# Swapping side chains on a nanobody against a DNA polymerase ligase domain

The surface covered by the nanobody combines a short helical segment, neighboring loops and strand residues, and an acidic stretch near the chain's end. It belongs to the target, a bacterial DNA polymerase ligase N-terminal domain-containing protein. All structures and binding effects here are computed predictions, and none is measured.

Target sequence: MHYDFRLQNDNVLISWAIPKGLSTAANKKRLAIRTEDHPLDYAKFEGIIPEGEYGAGTVMVWDFGHYELIEDKKTMEKALKEGALKFFLHGEKIKGGYAMARTQQKKDKEQWIIFKLDDDEADARKKPVRTKPNSVLTGRSLNEIAKEEKKDE

Starting nanobody: QVQLQESGGGLVQAGGSLRLSCAASERTLDYYDMGWFRQGPGKEREFAAAIIWLSGTTYYADSVKGRFTISRDNDKNTVYLQMNSLKPDDTAVYYCAAIRGYSPLRLRRPSGYDYWGQGTQVTVSS

Predicted starting complex, target first:
Amino acid sequence: MHYDFRLQNDNVLISWAIPKGLSTAANKKRLAIRTEDHPLDYAKFEGIIPEGEYGAGTVMVWDFGHYELIEDKKTMEKALKEGALKFFLHGEKIKGGYAMARTQQKKDKEQWIIFKLDDDEADARKKPVRTKPNSVLTGRSLNEIAKEEKKDE
Amino acid sequence: QVQLQESGGGLVQAGGSLRLSCAASERTLDYYDMGWFRQGPGKEREFAAAIIWLSGTTYYADSVKGRFTISRDNDKNTVYLQMNSLKPDDTAVYYCAAIRGYSPLRLRRPSGYDYWGQGTQVTVSS
């Protein structure tokens, strides 16, 4: 199990795989691997991606909400090009300022780190991936999504 | 929990047009996707159209494709169904519906939607 982190820019979801998910602890760094952009249609997708396709398995929208870029004069496109991005999350589960920085750019791999900024929303005691495991949209567990979406096929 | 209210139904001659509206009670519909369904006399409720709220992507039943247009107004939290070239077979109660969590199959099925309006009658005379 891993987490995908996505930020909307126009009709596109800028995407990273974050194997351990986001931390609420100030300055704790997590690995983030840039993945292909996704269409905005995918933002609220819950269901089963068939075996043999990239990303196969059961998909849950664990958290959802809005964000703002913190740096006033920087567009998302400029931030991505520079490899430095700061934003404030207004998720149902994850809130507060985060920063991302690109650390490596190899042939087919774009590696970043993501870390929680030290603000009022930082709290090392919170473990939302453990304490709030179900879908923010439907309240379903991964098992419930798998069962219900397979039955609807 | 979203509440939905349809309006714009009525009696129309075959070949005519109607525009249905569905107002939602929520402050934002970003967490939802929206659909229109219809139920004709003696028939099951069937899919007509759906829209992905964030992107504006639309889907249509084959029976209405090219004649019906679903659209949205984000500022008013309202979804519309423009129905042109109406036929007597389009006579039905039309329902607005909302779903949280998108799936292609769930978008087209009444069982995929958790929130429903009361419906508005559309009657197409020959």

Numbering is sequential along each chain, not by an antibody scheme. Residues belong to the nanobody unless assigned to the target. Each variant is built from and compared with the reference, the best design so far.

## Ser103Gln/Arg109Tyr

Problem: Does Ser103Gln/Arg109Tyr do anything to predicted binding at all?

Solution: Yes, it greatly weakens predicted binding. In the reference's CDR3, Ser103 hydrogen-bonds to target Glu149, and Arg109 to the backbone of target Asp152. The variant has no reliable placement. Lengthening the serine or removing a positive charge may loosen the hold on this acidic stretch.

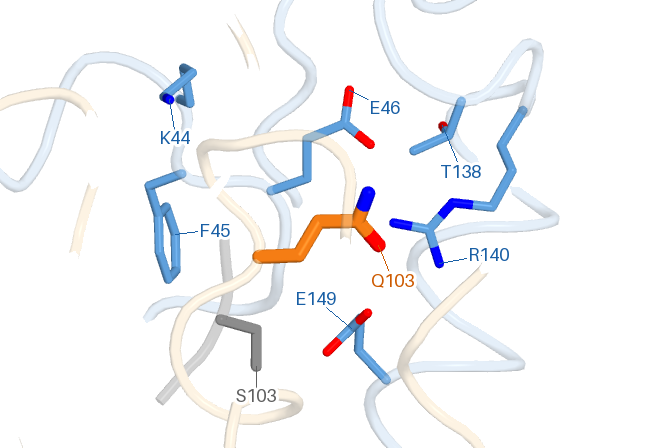
Ser103Gln (old side chain gray, new orange, target blue) is laid onto the earlier pose near target Glu46, Arg140 and Glu149. Each close-up shows one of several predicted models, with close polar atoms joined by dashes; the text follows the consensus of the predictions, so the two can differ.

## Ile52Leu/Gly112Asp

Problem: Is predicted binding lost with Ile52Leu/Gly112Asp?

Solution: No, predicted binding is gained, and this variant becomes the reference. In CDR2, Ile52 only grazes target Asp41, whereas Leu52, branching farther from the backbone, packs against it. Position 112 in CDR3 has no lasting contact either way. Tyr102 gains a hydrogen bond to target Asp41's backbone, while Tyr31, Leu54 and Pro104 lose packing on target Leu137, Phe64 and Phe45, respectively. A closer fit around that aspartate may outweigh these losses, though neither swap is tested alone.

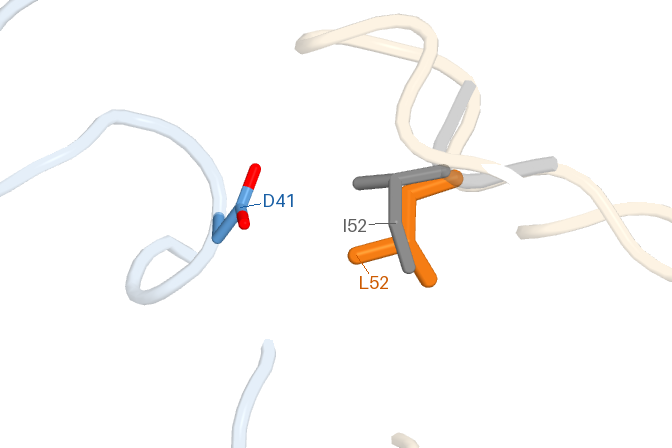
Ile52Leu is shown beside target Asp41.

## Tyr32Leu/Pro104Leu

Problem: Is the Tyr32Leu/Pro104Leu variant predicted to bind worse than the reference?

Solution: Yes, it is predicted to be much worse. Tyr32 in CDR1 bonds to target Lys44 through its backbone, and Pro104 in CDR3 just brushes target Phe45. No dependable binding arrangement emerges afterward. Since neither side chain makes much contact, their rings may instead support loop shape.

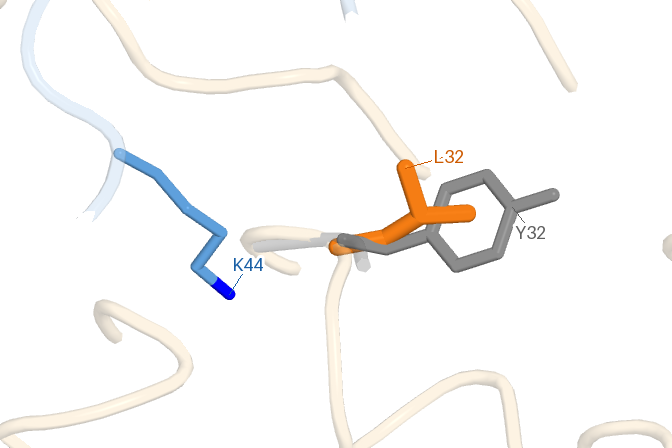
Tyr32Leu is laid onto the earlier pose beside target Lys44.

## Thr28Glu/Gly101Leu

Problem: Determine whether predicted binding rises after Thr28Glu/Gly101Leu.

Solution: No, predicted binding falls sharply. Position 28 in CDR1 has no persistent contact before or after. Gly101 in CDR3 lightly touches target Lys44, Leu137 and Thr138, while Leu101 packs against target Glu46 and Thr138. The nanobody shifts, and Tyr32, Arg100 and Tyr102 lose hydrogen bonds to target Lys44, Val136 and Asp41, respectively. The added bulk may act as a wedge.

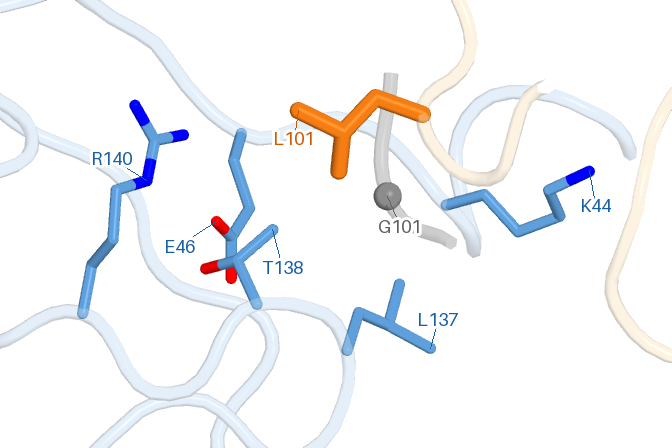
Gly101Leu is shown among target Lys44, Glu46, Leu137 and Thr138.

## Thr28Gly/Tyr32Ser

Problem: How should Thr28Gly/Tyr32Ser rank against the reference in predicted binding?

Solution: Far below the reference, by prediction. Thr28 has no stable contact to lose, and serine could in principle keep Tyr32's backbone bond to target Lys44, yet the variant's placement is uncertain. Contacts do not explain this; two smaller residues may leave CDR1 too flexible.

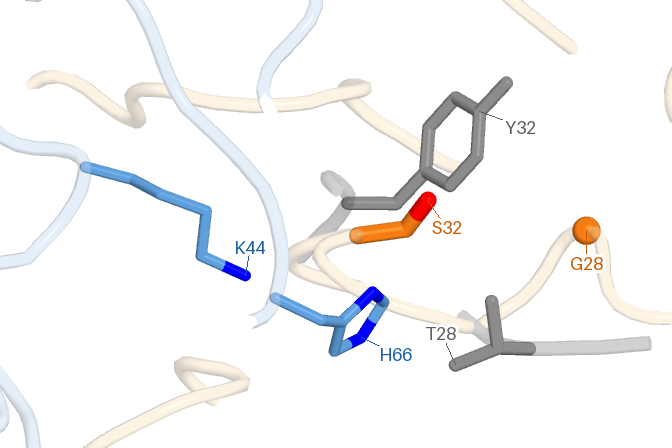
Thr28Gly/Tyr32Ser is laid onto the earlier pose near target Lys44 and His66.

## Arg100Leu/Gly101Asp

Problem: Does Arg100Leu/Gly101Asp hurt predicted binding?

Solution: Yes, it badly hurts predicted binding. Arg100 in CDR3 packs against target Leu137 and hydrogen-bonds to the backbone there and at target Val136. The variant finds no trustworthy position. Leucine lacks arginine's charge, while aspartate adds bulk and negative charge near target Glu46, so either could contribute.

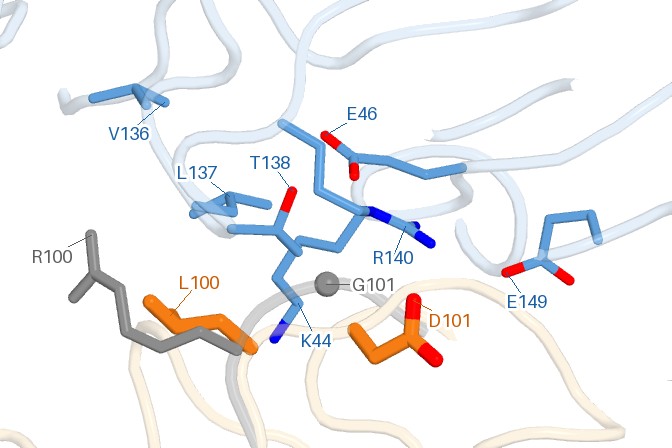
Arg100Leu/Gly101Asp is laid onto the earlier pose near target Glu46, Val136 and Leu137.

## Leu54Ala/Ser103Val

Problem: Does Leu54Ala/Ser103Val change predicted binding at all?

Solution: Yes, it weakens predicted binding severely. Leu54 in CDR2 rests against target Lys44, and Ser103 bonds to target Glu149. The new complex cannot be modelled with confidence. Alanine offers less packing surface and valine has no hydroxyl, so both contacts are plausibly compromised.

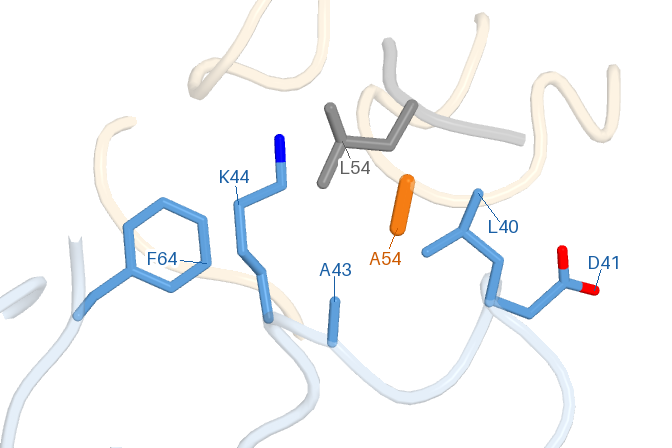
Leu54Ala is laid onto the earlier pose near target Leu40, Lys44 and Phe64.

## Tyr102Trp/Leu105Arg

Problem: Is predicted binding lost with Tyr102Trp/Leu105Arg?

Solution: No, predicted binding improves, and both CDR3 swaps join the reference. Like tyrosine, Trp102 packs against target Asp41, Lys44 and Phe45, hydrogen-bonds to the backbone of target Asp41, and pairs its own backbone with that of target Lys44 and Glu46. Leu105 merely skims target Glu149, but Arg105 bonds to target Glu148's backbone and both packs against and forms a salt bridge with target Asp152. The larger ring, the fuller contact with the acidic stretch, or both may explain the gain.

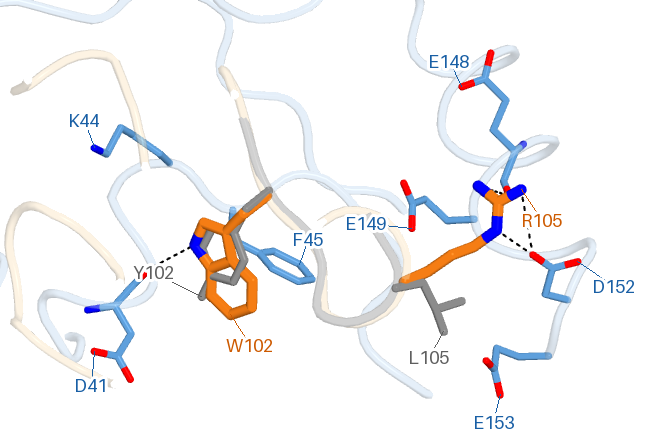
Tyr102Trp/Leu105Arg is shown with target Asp41, Lys44, Phe45, Glu148 and Asp152.

## Arg100Ile/Gly101Tyr

Problem: Is the Arg100Ile/Gly101Tyr variant a worse predicted binder than the reference?

Solution: Yes, it is far worse in the prediction. Ile100 still packs against target Leu137 but lacks arginine's hydrogen bonds. Tyr101 packs against target Glu46, Thr138 and Arg140 and bonds to target Arg140 and Glu149. Meanwhile, Trp102 loses packing on target Lys44, and Tyr31 loses its bond to target Phe64's backbone. The new contacts seem to come at the expense of the central fit.

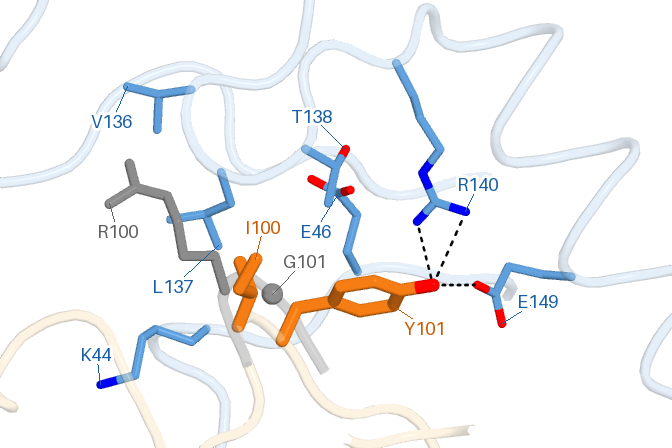
Arg100Ile/Gly101Tyr is shown with target Glu46, Leu137, Thr138, Arg140 and Glu149.

## Leu29Phe/Tyr32Arg

Problem: Determine whether predicted binding rises after Leu29Phe/Tyr32Arg.

Solution: No, predicted binding drops steeply. Leu29 in CDR1 hardly meets target Lys44, and Tyr32 holds it through the backbone. The variant yields no convincing complex. Arginine might repel that lysine, but a disturbed CDR1 shape would also fit the leucine and serine results at position 32.

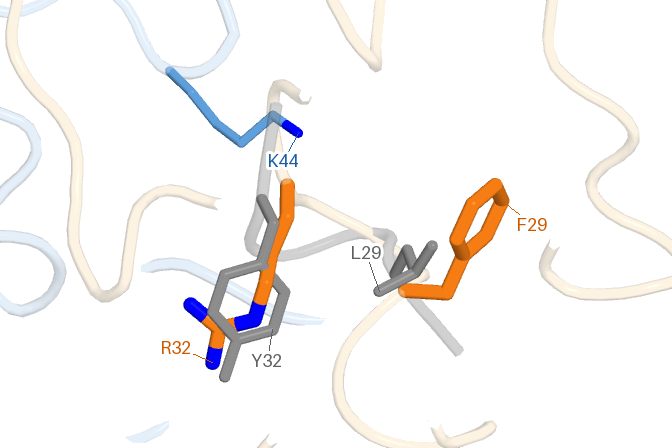
Leu29Phe/Tyr32Arg is laid onto the earlier pose beside target Lys44.

## Ser103Ala/Arg106Lys

Problem: Where does Ser103Ala/Arg106Lys rank in predicted binding?

Solution: Its predicted rank is far below the reference. Ala103 loses the bond to target Glu149 and only brushes target Pro39. Arg106 in CDR3 packs against that glutamate, despite lying near the like-charged target Arg140, whereas Lys106 keeps no consistent contact. Positive charge alone apparently cannot preserve this pair's grip.

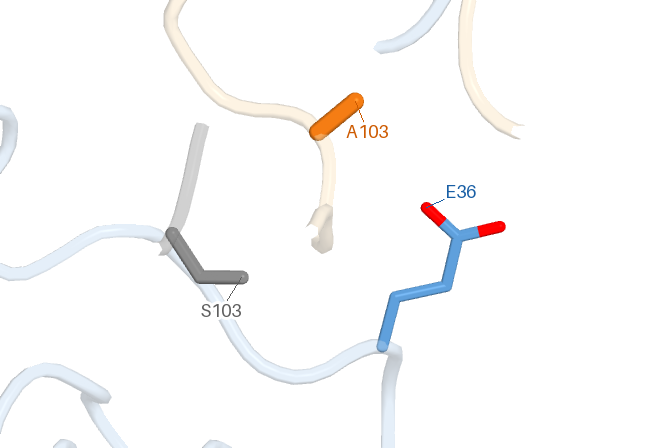
Ser103Ala is shown near target Glu36, with the old binder laid onto the new pose.

## Leu29Ile/Ser103Tyr

Problem: Does Leu29Ile/Ser103Tyr hurt predicted binding?

Solution: Yes, the predicted harm is large. Leu29's contact with target Lys44 is marginal, while Ser103 bonds to target Glu149. No credible placement is found for the variant. Tyrosine retains a hydroxyl but holds it much farther out, probably too far for serine's role.

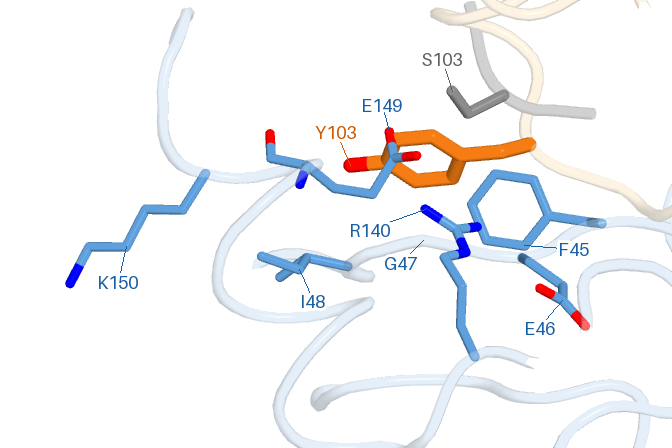
Ser103Tyr is laid onto the earlier pose near target Phe45, Glu46, Arg140 and Glu149.

## Gly101Lys/Arg105Ala

Problem: Does Gly101Lys/Arg105Ala have any effect on predicted binding?

Solution: Yes, predicted binding is much weaker. Alanine cannot make Arg105's bonds to target Glu148 and Asp152, and lysine puts a long chain where glycine grazes target Lys44, Leu137 and Thr138. The binding position becomes unresolved. Crowding at 101 would fit the earlier swaps there, though Ala105 may contribute.

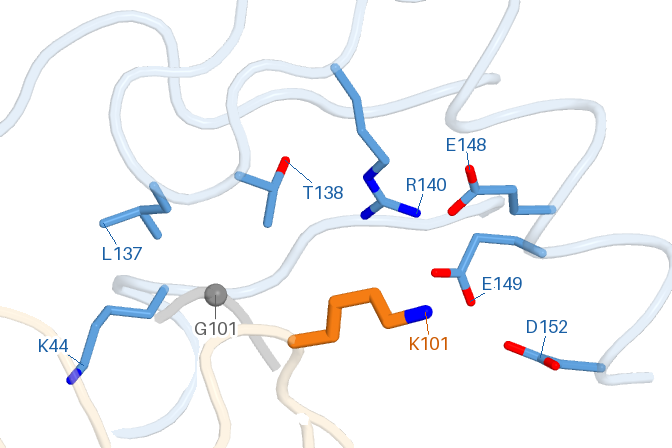
Gly101Lys is shown near target Lys44, Leu137, Thr138 and Arg140.

## Ser55Asn/Trp102Leu

Problem: Is predicted binding lost with Ser55Asn/Trp102Leu?

Solution: Yes, predicted binding declines heavily. Ser55 in CDR2 packs against target Leu40 and Asp41 and hydrogen-bonds to the latter, while Trp102 covers target Asp41, Lys44 and Phe45. The variant has no well-defined docking position. Leucine probably cannot replace a broad aromatic face, and asparagine may crowd serine's spot.

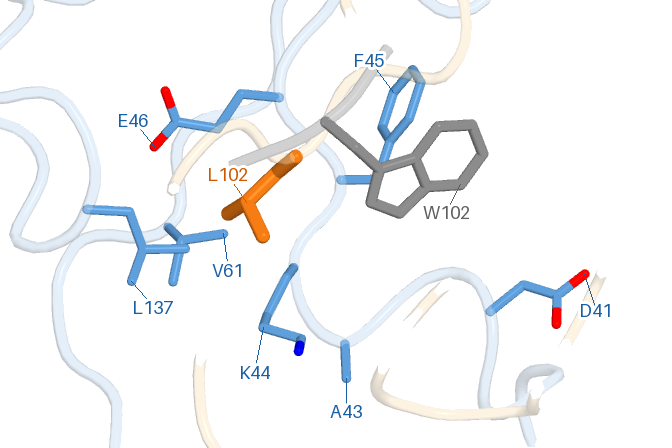
Trp102Leu is laid onto the earlier pose near target Asp41, Lys44 and Phe45.

## Tyr31Arg/Leu54Thr

Problem: Is the Tyr31Arg/Leu54Thr variant predicted to be worse than the reference?

Solution: Yes, it is predicted to bind far worse. Tyr31 in CDR1 packs against and hydrogen-bonds to target Phe64 and Glu92, and Leu54 lies against target Leu40 and Lys44. The variant docks differently: Arg31 forms a salt bridge with target Glu149, while Thr54 packs against target Asp41 and bonds to its backbone. These polar contacts appear to be poor substitutes for the original packing.

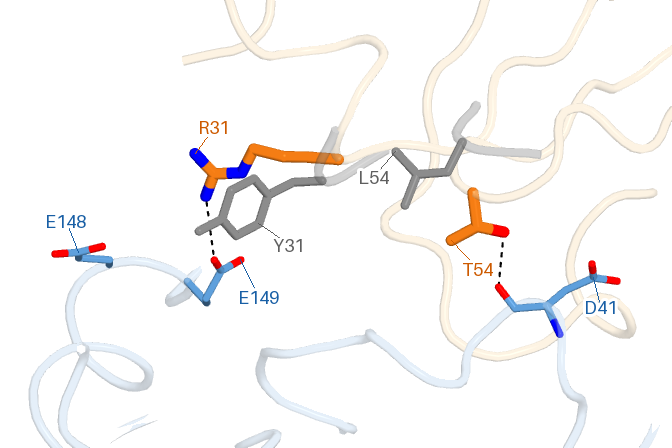
Tyr31Arg/Leu54Thr is shown with target Asp41, Glu148 and Glu149, with the old binder laid onto the new pose.

## Leu29Ile/Tyr31His

Problem: Determine whether predicted binding rises after Leu29Ile/Tyr31His.

Solution: No, it takes a large predicted fall. Neither new residue holds a contact, so Tyr31's links to target Phe64 and Glu92 disappear. Thr57 also loses packing on target Asp41, and Arg100 its bonds to target Val136 and Leu137. Histidine may be too short to stand in for tyrosine, though Ile29 could also unsettle the loop.

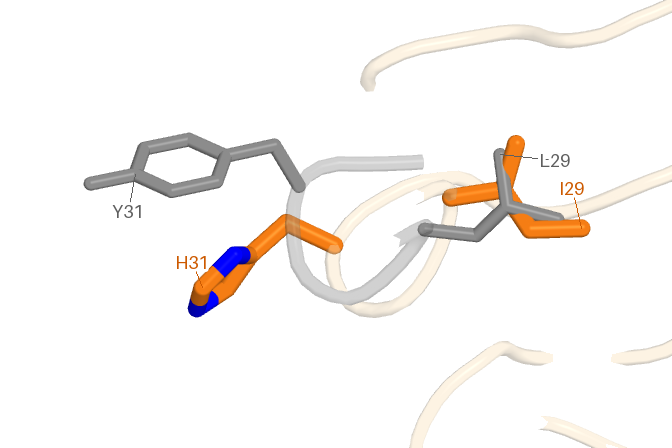
Leu29Ile/Tyr31His is shown with the old binder laid onto the new pose and no target residue close enough to draw.

## Arg100Lys/Arg105Pro

Problem: How should Arg100Lys/Arg105Pro rank against the reference in predicted binding?

Solution: It is predicted to be about level with the reference, which stays unchanged. Lys100 still packs against target Leu137, and Pro105 against target Asp152, but both arginines' hydrogen bonds and the salt bridge are gone. Those bonds therefore look dispensable in this combination. Lysine preserves length and charge, and proline may compensate by stiffening the loop.

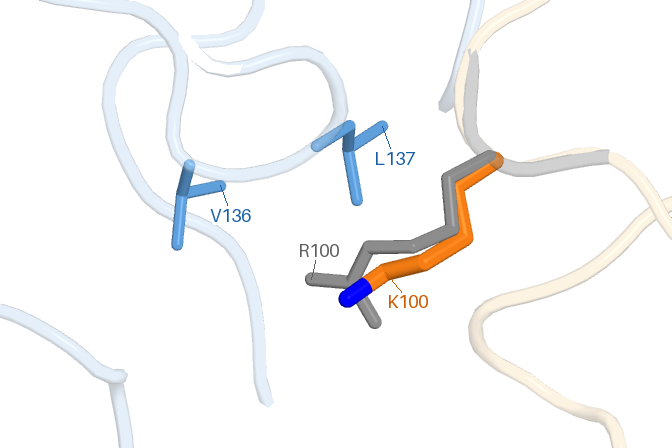
Arg100Lys is shown beside target Val136 and Leu137.

## Arg100Ile/Ser103Asn

Problem: Does Arg100Ile/Ser103Asn hurt predicted binding?

Solution: Yes, predicted binding suffers greatly. Ile100 keeps only the packing on target Leu137, and Asn103 skims target Glu46 and Glu149 without serine's bond. Tyr31 gains contact with target Leu137 but loses its bond to target Phe64 and packing on target Glu92. Given lysine's result, lost charge or reach at 100 may matter, as may the larger residue at 103.

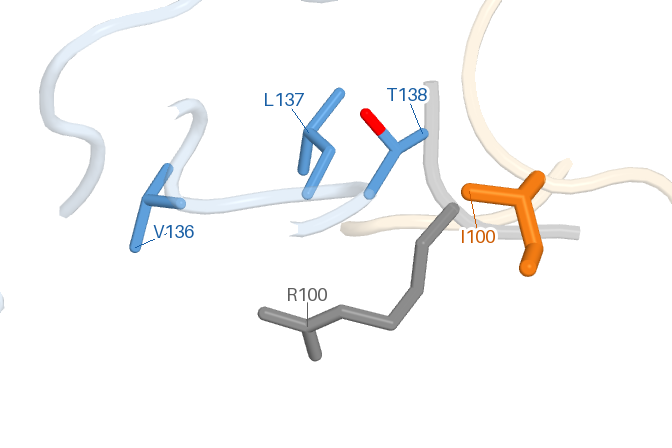
Arg100Ile is shown beside target Val136, Leu137 and Thr138.

## The resulting design

The best design carries Ile52Leu/Tyr102Trp/Leu105Arg/Gly112Asp. It is predicted to bind far better than the start, with a confidently modelled interface.

Final nanobody: QVQLQESGGGLVQAGGSLRLSCAASERTLDYYDMGWFRQGPGKEREFAAAILWLSGTTYYADSVKGRFTISRDNDKNTVYLQMNSLKPDDTAVYYCAAIRGWSPRRLRRPSDYDYWGQGTQVTVSS

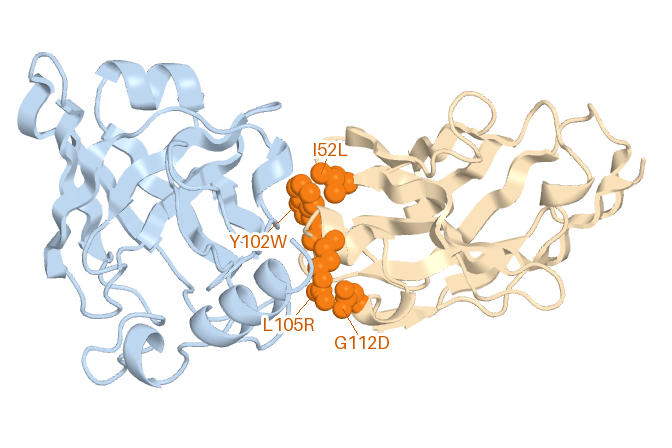
The whole final complex is shown with the target pale blue, the binder pale orange and the side chains of Ile52Leu/Tyr102Trp/Leu105Arg/Gly112Asp as orange spheres.

## What this target wants

Because swaps come in pairs, preferences at single positions remain inferences. The predictions favor a large aromatic at 102 over target Asp41, Lys44 and Phe45, flanked by glycine at 101 and serine at 103. Leu52, Ser55 and Thr57 supply packing and small hydroxyls around target Asp41. Target Lys44 is held by Leu54, a salt bridge from Asp33, and the backbones of Asp30 and Tyr32, while Tyr31 bridges target Phe64 and Glu92.

Position 100 appears to suit a long, positive side chain against target Leu137. Arginines at 105, 106 and 109 meet the target's acidic stretch around Glu149 and Asp152, although proline is tolerated at 105 alongside Lys100.

The predictions argue against adding a side chain at 101, replacing Ser103, putting a branched hydrophobic residue at 100, shrinking Leu54, or giving up the tyrosines at 31 and 32. They favor keeping the central fit intact over gaining contacts that displace it.